The starting design is a 118-residue nanobody directed at an HTH domain-containing protein from Flavobacteriales.

Target sequence: MNISKIKHFIHLIEKERTGSPQESATKIGTSERSIYLYVKCIKKELKAPVRYSRFRKTYYFSEPGNLTWEWKKKR

Starting nanobody: QVQLVETGGGLVQPGGSLKLSCAASGSISSSYRLGWYRQAPGKQRELVATMFRGVPRYSEDSVKGRFTISRDNAKNTVYLQMNSLKPEDTAVYYCNAFDVRNEEADYWGQGTQVTVSS

This is the structural model for those sequences.
């Protein structure tokens, strides 16, 4: 699983600009199947409430929360 | 039915501030997420901030450090305080009420123009 591509997909979800699964695949530079796998990872492993709205034609987060990818230095 | 009316847009110099207001008419249940979106010329509309059950969320860190979403339940009004404005914040800003339990219930205001230019 390409972490750079999943990060890109997450940023599009946060802005609600993913489009359909097929459009998401095109924007990310991956397959539609990979988009479904990213969604599964986001839900199951990252525990984030991603949903798809066909009326808005975008993935979005249905509940408040944040995903962070920064290594936080501890002293 | 929910109607949304935005006010507070305008022309401002870089580094300036604006406070947008969105007055809602109608009944908004706890399942509604209130939000601010923006659309710059030639670009797709994007989410800026949301308020859901009293919890704010921002679409990116650069916005979070400069923008604050708040709500006055007594006035049925949501606000977007925008500080340290940059030319790239130039857009039409839209208020949105979206029922996360009934995704067909999706209401938008007319938008208010924000222009950041010297």

Residues are numbered sequentially along each chain, not by an antibody scheme. All structures and binding effects described here are computed predictions, not measurements.

The nanobody's framework lies against target Lys15, Glu16 and Arg17, at the end of a helix, and CDR1 adds a salt bridge to Glu16. CDR2 rests on target Pro64, while CDR3 covers target Arg51, Phe55, Arg56 and Tyr60. Each mutant is made from, and compared with, the best design so far, called the template. Replacements are always in the binder.

## Mutant 1

Leu34 in CDR1 has no steady target contact. In CDR3, Glu103 forms a salt bridge with target Arg51 and hydrogen-bonds to and packs against Tyr60, while Glu104 touches target Phe55. Does Leu34→Met/Glu103→Asp/Glu104→Asp reduce affinity?

Prediction: Yes, sharply. No reliable pose emerges. The shorter acids may fall short of their partners, but the change at 34 could also be responsible.

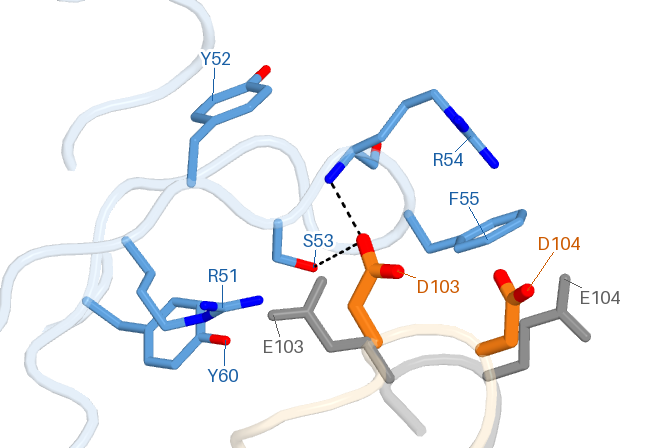
Glu103→Asp/Glu104→Asp near target Arg51, Phe55 and Tyr60, with old side chains gray, new ones orange and target residues blue. The close-ups each come from a single predicted structure, whose polar contacts are dashed; the description keeps to bonds found in a majority of the models.

## Mutant 2

Val55 in CDR2 rests on target Pro64, and Glu104 on target Phe55. Would ordering Val55→Thr/Glu104→Trp give a better binder?

Prediction: No, a worse one, with no convincing placement on the target. A hydroxyl may suit the nonpolar proline poorly, or tryptophan may be too bulky.

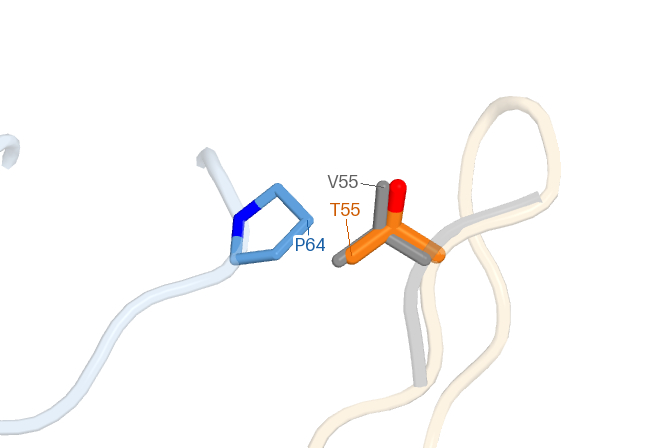
Val55→Thr beside target Pro64.

## Mutant 3

Glu103 engages target Arg51 and Tyr60. Is the Glu103→Pro mutant a weaker or stronger partner?

Prediction: Stronger, it appears. Pro103 packs against target Ser53. Binder Val100 gains a backbone hydrogen bond to target Tyr60 and touches Ser62, and binder Phe52 reaches target Glu63, although some framework contacts with target residues 15–17 lapse. Proline probably stiffens CDR3 in a useful shape, outweighing the lost salt bridge. This becomes the template.

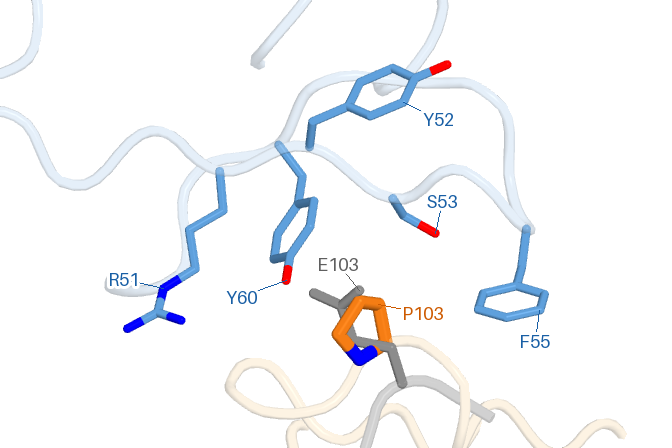
Glu103→Pro near target Arg51, Ser53 and Tyr60.

## Mutant 4

In this template, Arg57 in CDR2 only grazes target Glu14 and Gly65. Glu104 pairs with target Arg54 and packs on Phe55. Is Arg57→Phe/Glu104→Arg affinity-enhancing, affinity-reducing or neutral?

Prediction: Affinity-enhancing. Phe57 brushes target Glu14 and Pro64, while Arg104 keeps the contact with target Phe55 but puts its positive charge near Arg54. These contacts do not explain the gain, and neither replacement can be credited alone. Both join the template.

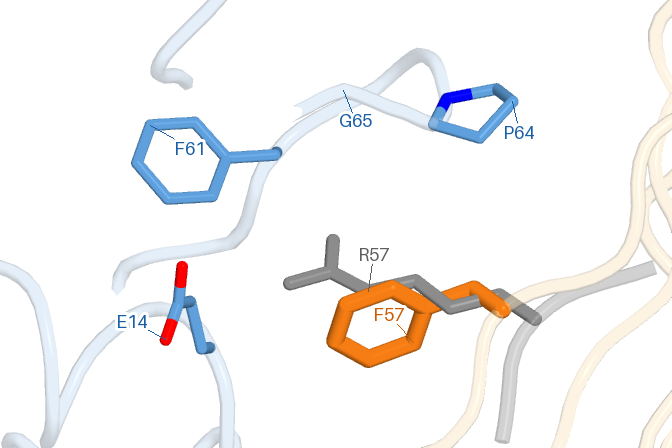
Arg57→Phe near target Glu14, Pro64 and Gly65.

## Mutant 5

Pro103 sits against target Ser53. Does Pro103→Asp reduce affinity?

Prediction: Yes, it does. Asp103 hydrogen-bonds to target Ser53 and the backbone of Arg54, and packs on Ser53 and Phe55. However, binder Arg101 loses its backbone hydrogen bond to target Arg51. Loop shape seems to matter more here than added polar contacts.

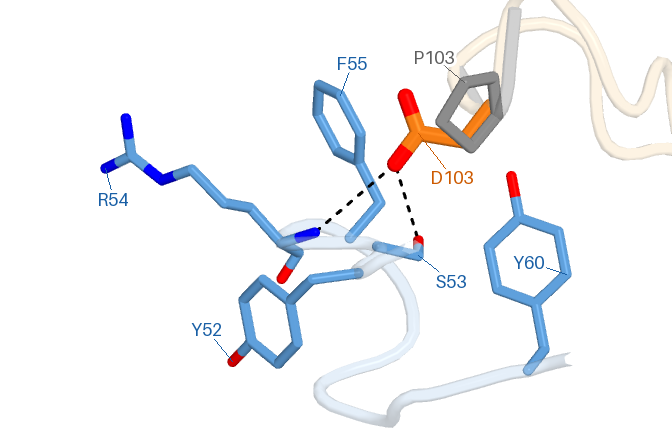
Pro103→Asp near target Ser53, Arg54 and Phe55.

## Mutant 6

Tyr58 in CDR2 has no lasting target contact, and Pro103 touches target Ser53. Would Tyr58→Asp/Pro103→Asp be a better binder to order?

Prediction: No, a much worse one. Asp58 finds no partner, and Asp103 only skims target residues 52–55. Binder Arg33 gains a hydrogen bond to the backbone of target Phe61, but CDR3 loses backbone bonds to target Arg51 and Tyr60. Asp58 apparently deepens the cost of Asp103, for reasons its contacts do not reveal.

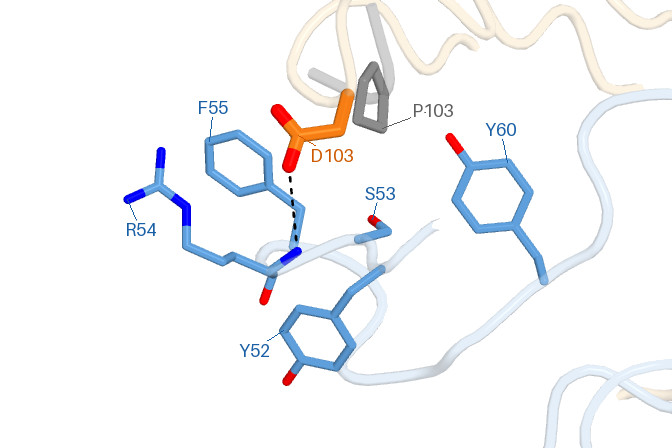
Pro103→Asp beside target Tyr52, Ser53, Arg54 and Phe55.

## Mutant 7

Phe98 in CDR3 packs against target Arg56 and Tyr60, and Arg104 against target Phe55. Is Phe98→Ile/Arg104→Ser a weaker or stronger partner?

Prediction: Far weaker, it appears. Ile98 hardly reaches either partner, and Ser104 makes no steady contact. CDR3 also loses its contact with target Ser53 and backbone bonds to Arg51 and Tyr60, despite gains elsewhere at target Glu16 and Phe61. The smaller side chains probably leave the loop poorly supported.

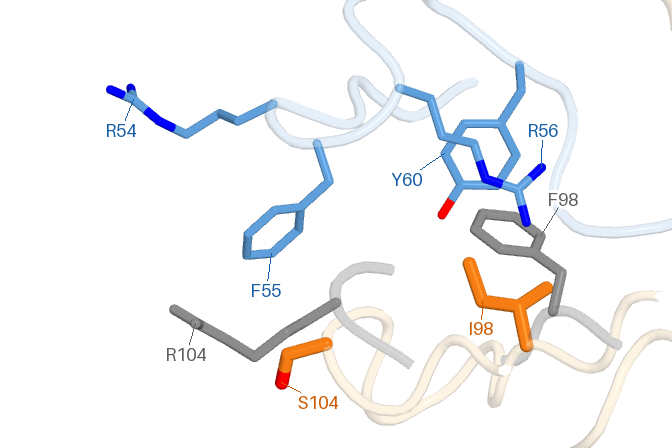
Phe98→Ile/Arg104→Ser near target Phe55, Arg56 and Tyr60.

## Mutant 8

Phe98 lies against target Arg56 and Tyr60. How should Phe98→Leu alone be classified: affinity-enhancing, affinity-reducing or neutral?

Prediction: Affinity-reducing. Leu98 keeps target Tyr60 but loses Arg56, and the surrounding contacts shift as in the previous mutant. An aromatic face can lie against arginine's flat, charged group, which may be why an aliphatic side chain is insufficient.

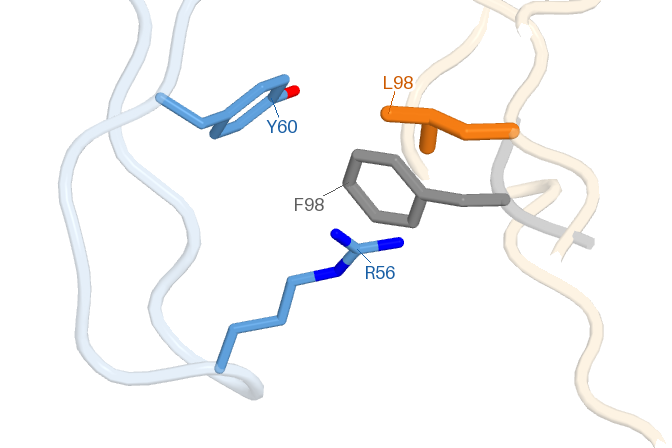
Phe98→Leu beside target Arg56 and Tyr60.

## Mutant 9

Arg33 in CDR1 forms a salt bridge with target Glu16, close to the like charge of target Arg56. Does Arg33→Ala lower affinity?

Prediction: Yes, greatly. The binder no longer has a dependable pose. The salt bridge is probably an anchor, worth more than any relief from repulsion.

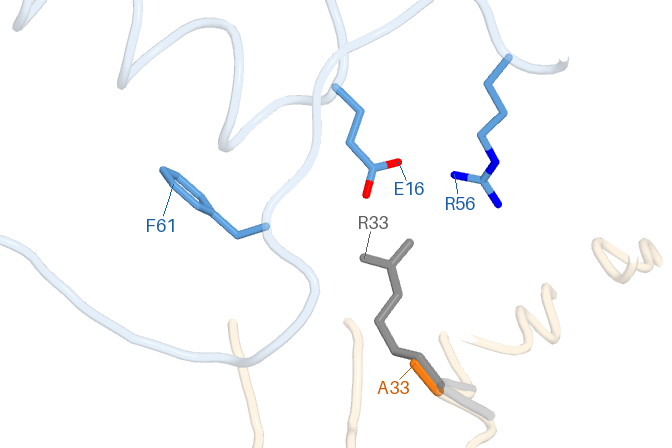
Arg33→Ala, overlaid on the template's pose, near target Glu16, Arg56 and Phe61.

## Mutant 10

The backbone of Arg101 in CDR3 hydrogen-bonds to target Arg51, and Arg104 touches target Phe55 near Arg54. Would ordering Arg101→Gly/Arg104→His give a better binder?

Prediction: No, a far worse one, whose placement is uncertain. Glycine can still make backbone bonds but may loosen the loop, and histidine may fit less well. Their effects cannot be separated.

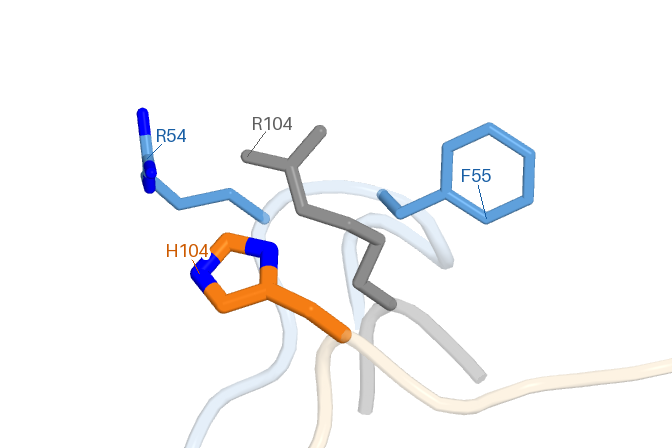
Arg104→His beside target Arg54 and Phe55.

## Mutant 11

Ser59 in CDR2 makes a backbone hydrogen bond to target Lys15. Is Ser59→Met a weaker or stronger partner?

Prediction: Apparently neither. Met59 has no steady target contact, while framework Leu47 gains packing against target Glu16. The lost bond seems dispensable or compensated. The template keeps serine.

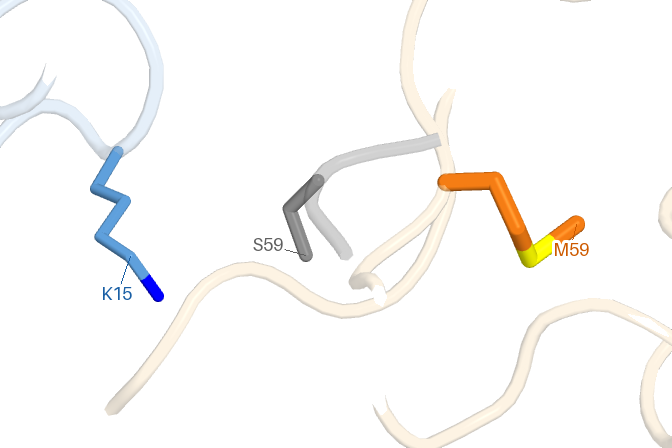
Ser59→Met beside target Lys15.

## Mutant 12

Phe57 brushes target Glu14 and Pro64. Val100 makes backbone bonds to target Arg51 and Tyr60 and touches Ser62, while Pro103 meets target Ser53. Does Phe57→Tyr/Val100→Ile/Pro103→Ser count as affinity-enhancing, affinity-reducing or neutral?

Prediction: Strongly affinity-reducing. Ile100 and Ser103 preserve the old contacts, and Tyr57 still grazes target Glu14, though not Pro64. So little change does not explain the drop, although losing proline's rigidity may contribute.

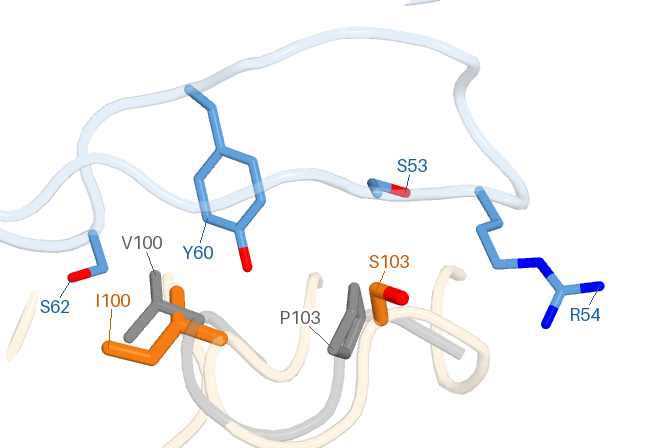
Val100→Ile/Pro103→Ser near target Ser53, Tyr60 and Ser62.

## Mutant 13

Phe52 in CDR2 covers target Glu63 and Pro64, and Pro103 touches target Ser53. Does Phe52→Val/Pro103→Ile reduce affinity?

Prediction: Yes, severely, leaving no trustworthy pose. Valine may be too short to cover the target loop, and isoleucine lacks proline's backbone constraint. Either could be the cause.

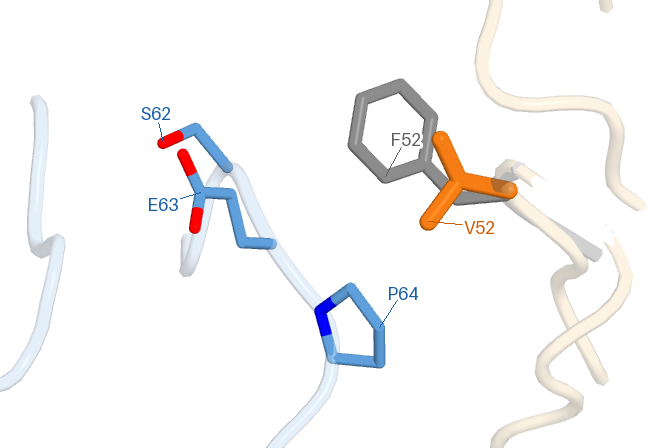
Phe52→Val near target Ser62, Glu63 and Pro64.

## Mutant 14

Arg33 pairs with target Glu16. Val100 bonds through its backbone to target Arg51 and Tyr60 and packs on Ser62. Would Arg33→Tyr/Val100→Leu be a better binder to order?

Prediction: No, a much worse one, without a well-defined pose. Like alanine, tyrosine cannot form the salt bridge, which could suffice to explain the result. The effect of Leu100 remains unknown.

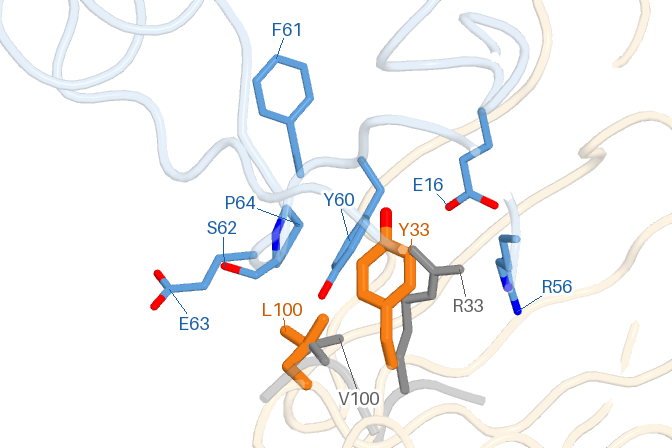
Arg33→Tyr/Val100→Leu, overlaid on the template's pose, near target Glu16, Tyr60 and Ser62.

## Mutant 15

Ser59 bonds through its backbone to target Lys15. Is Ser59→Arg a weaker or stronger partner?

Prediction: Weaker, it appears. Arg59 brings positive charge near target Lys15, and binder Glu60 loses its salt bridge to that lysine. Since methionine is tolerated, charge is a likelier cause than size.

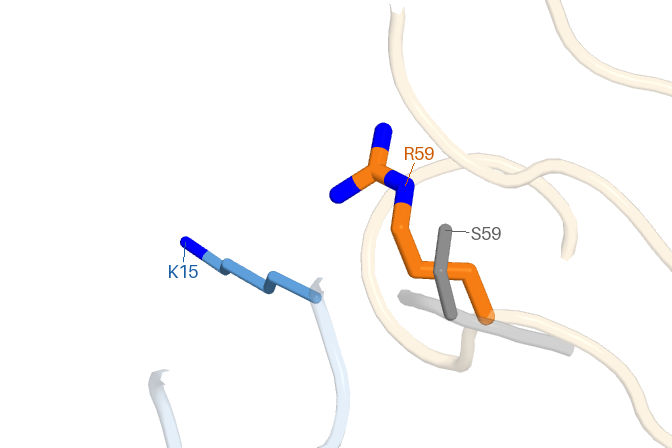
Ser59→Arg beside target Lys15.

## Mutant 16

Phe52 packs on target Glu63 and Pro64, while Tyr58 and CDR3's Ala105 have no steady target contact. Is Phe52→Leu/Tyr58→Asp/Ala105→Leu affinity-enhancing, affinity-reducing or neutral?

Prediction: Affinity-enhancing. Leu52 keeps both partners, Asp58 grazes target Asn66, and Leu105 stays clear of the target. Binder Arg53 gains a salt bridge to target Glu63 and binder Leu47 packs on target Glu16, while binder Glu60 releases target Lys15. CDR2 may be better seated, but no single replacement can be credited, and Asp58 seemed harmful alongside Asp103. All three join the template.

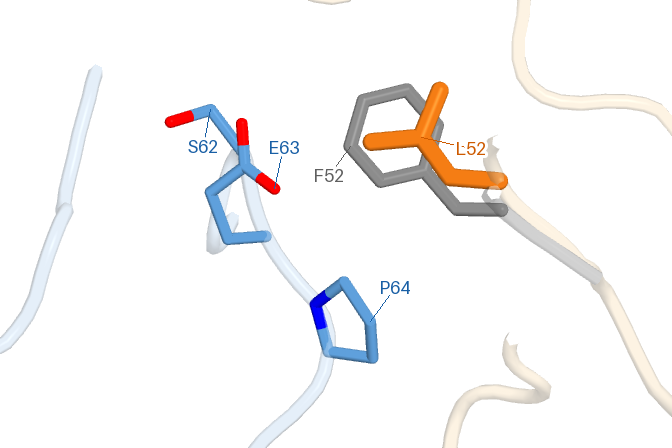
Phe52→Leu near target Ser62, Glu63 and Pro64.

## Mutant 17

Val55 rests on target Pro64, and Pro103 now packs against target Ser53 and Tyr60. Does Val55→Met/Pro103→Met reduce affinity?

Prediction: Yes, heavily, and no credible pose remains. Flexible methionines may be poor substitutes for these compact residues, though their shares of the loss are unknown.

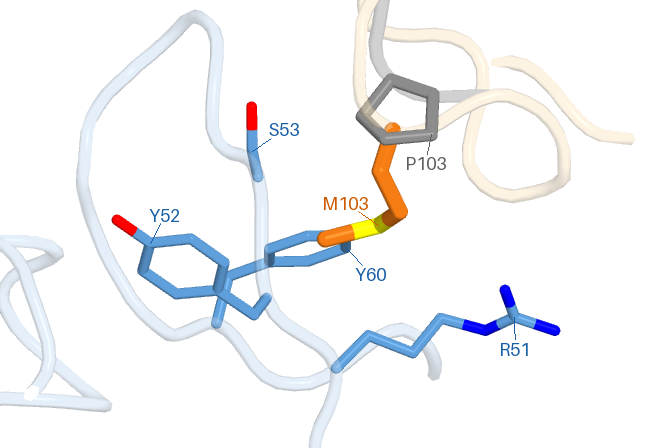
Pro103→Met, overlaid on the template's pose, near target Ser53 and Tyr60.

## The resulting design

The best design overall is mutant 16, which carries Phe52→Leu/Arg57→Phe/Tyr58→Asp/Glu103→Pro/Glu104→Arg/Ala105→Leu. It is predicted to bind far better than the start, with a confidently modelled interface.

Final sequence: QVQLVETGGGLVQPGGSLKLSCAASGSISSSYRLGWYRQAPGKQRELVATMLRGVPFDSEDSVKGRFTISRDNAKNTVYLQMNSLKPEDTAVYYCNAFDVRNPRLDYWGQGTQVTVSS

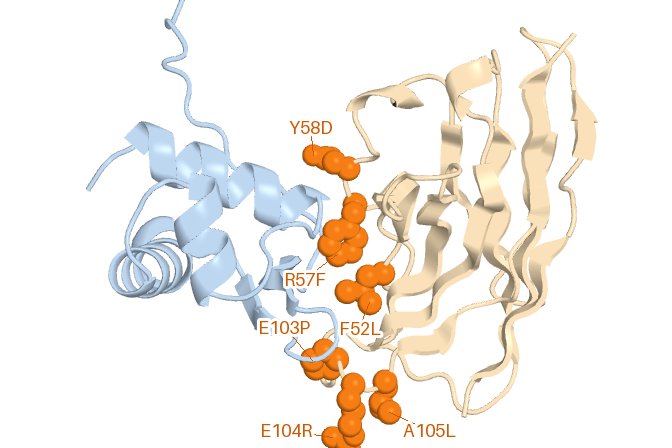
The final complex, with the target pale blue, the binder pale orange and side chains that differ from the start as orange spheres.

## What does this target want from a binder?

The predictions favor a polar network around target Glu16 and Arg56. Binder Arg33 supplies a positive charge for Glu16, Tyr37 hydrogen-bonds to both, and Asn96 and Asp106 engage Arg56. Of these, only Arg33 is tested by replacement.

In CDR3, they favor aromatic Phe98 against target Arg56 and Tyr60, and rigid Pro103 against target Ser53 and Tyr60. Binder Val100 adds a backbone bond to target Tyr60, and the long side chain of binder Arg104 meets target Phe55.

In CDR2, the favored design covers target Pro64 with nonpolar Leu52, Val55 and Phe57, while binder Arg53 pairs with target Glu63. Support for these individual choices is less direct.

The predictions argue against removing the binder's charge at 33, its aromatic ring at 98 or its proline at 103, and against a positive charge at 59 near target Lys15. Extra polar contacts appear to be a poor trade when they disturb CDR3's backbone bonds to the target.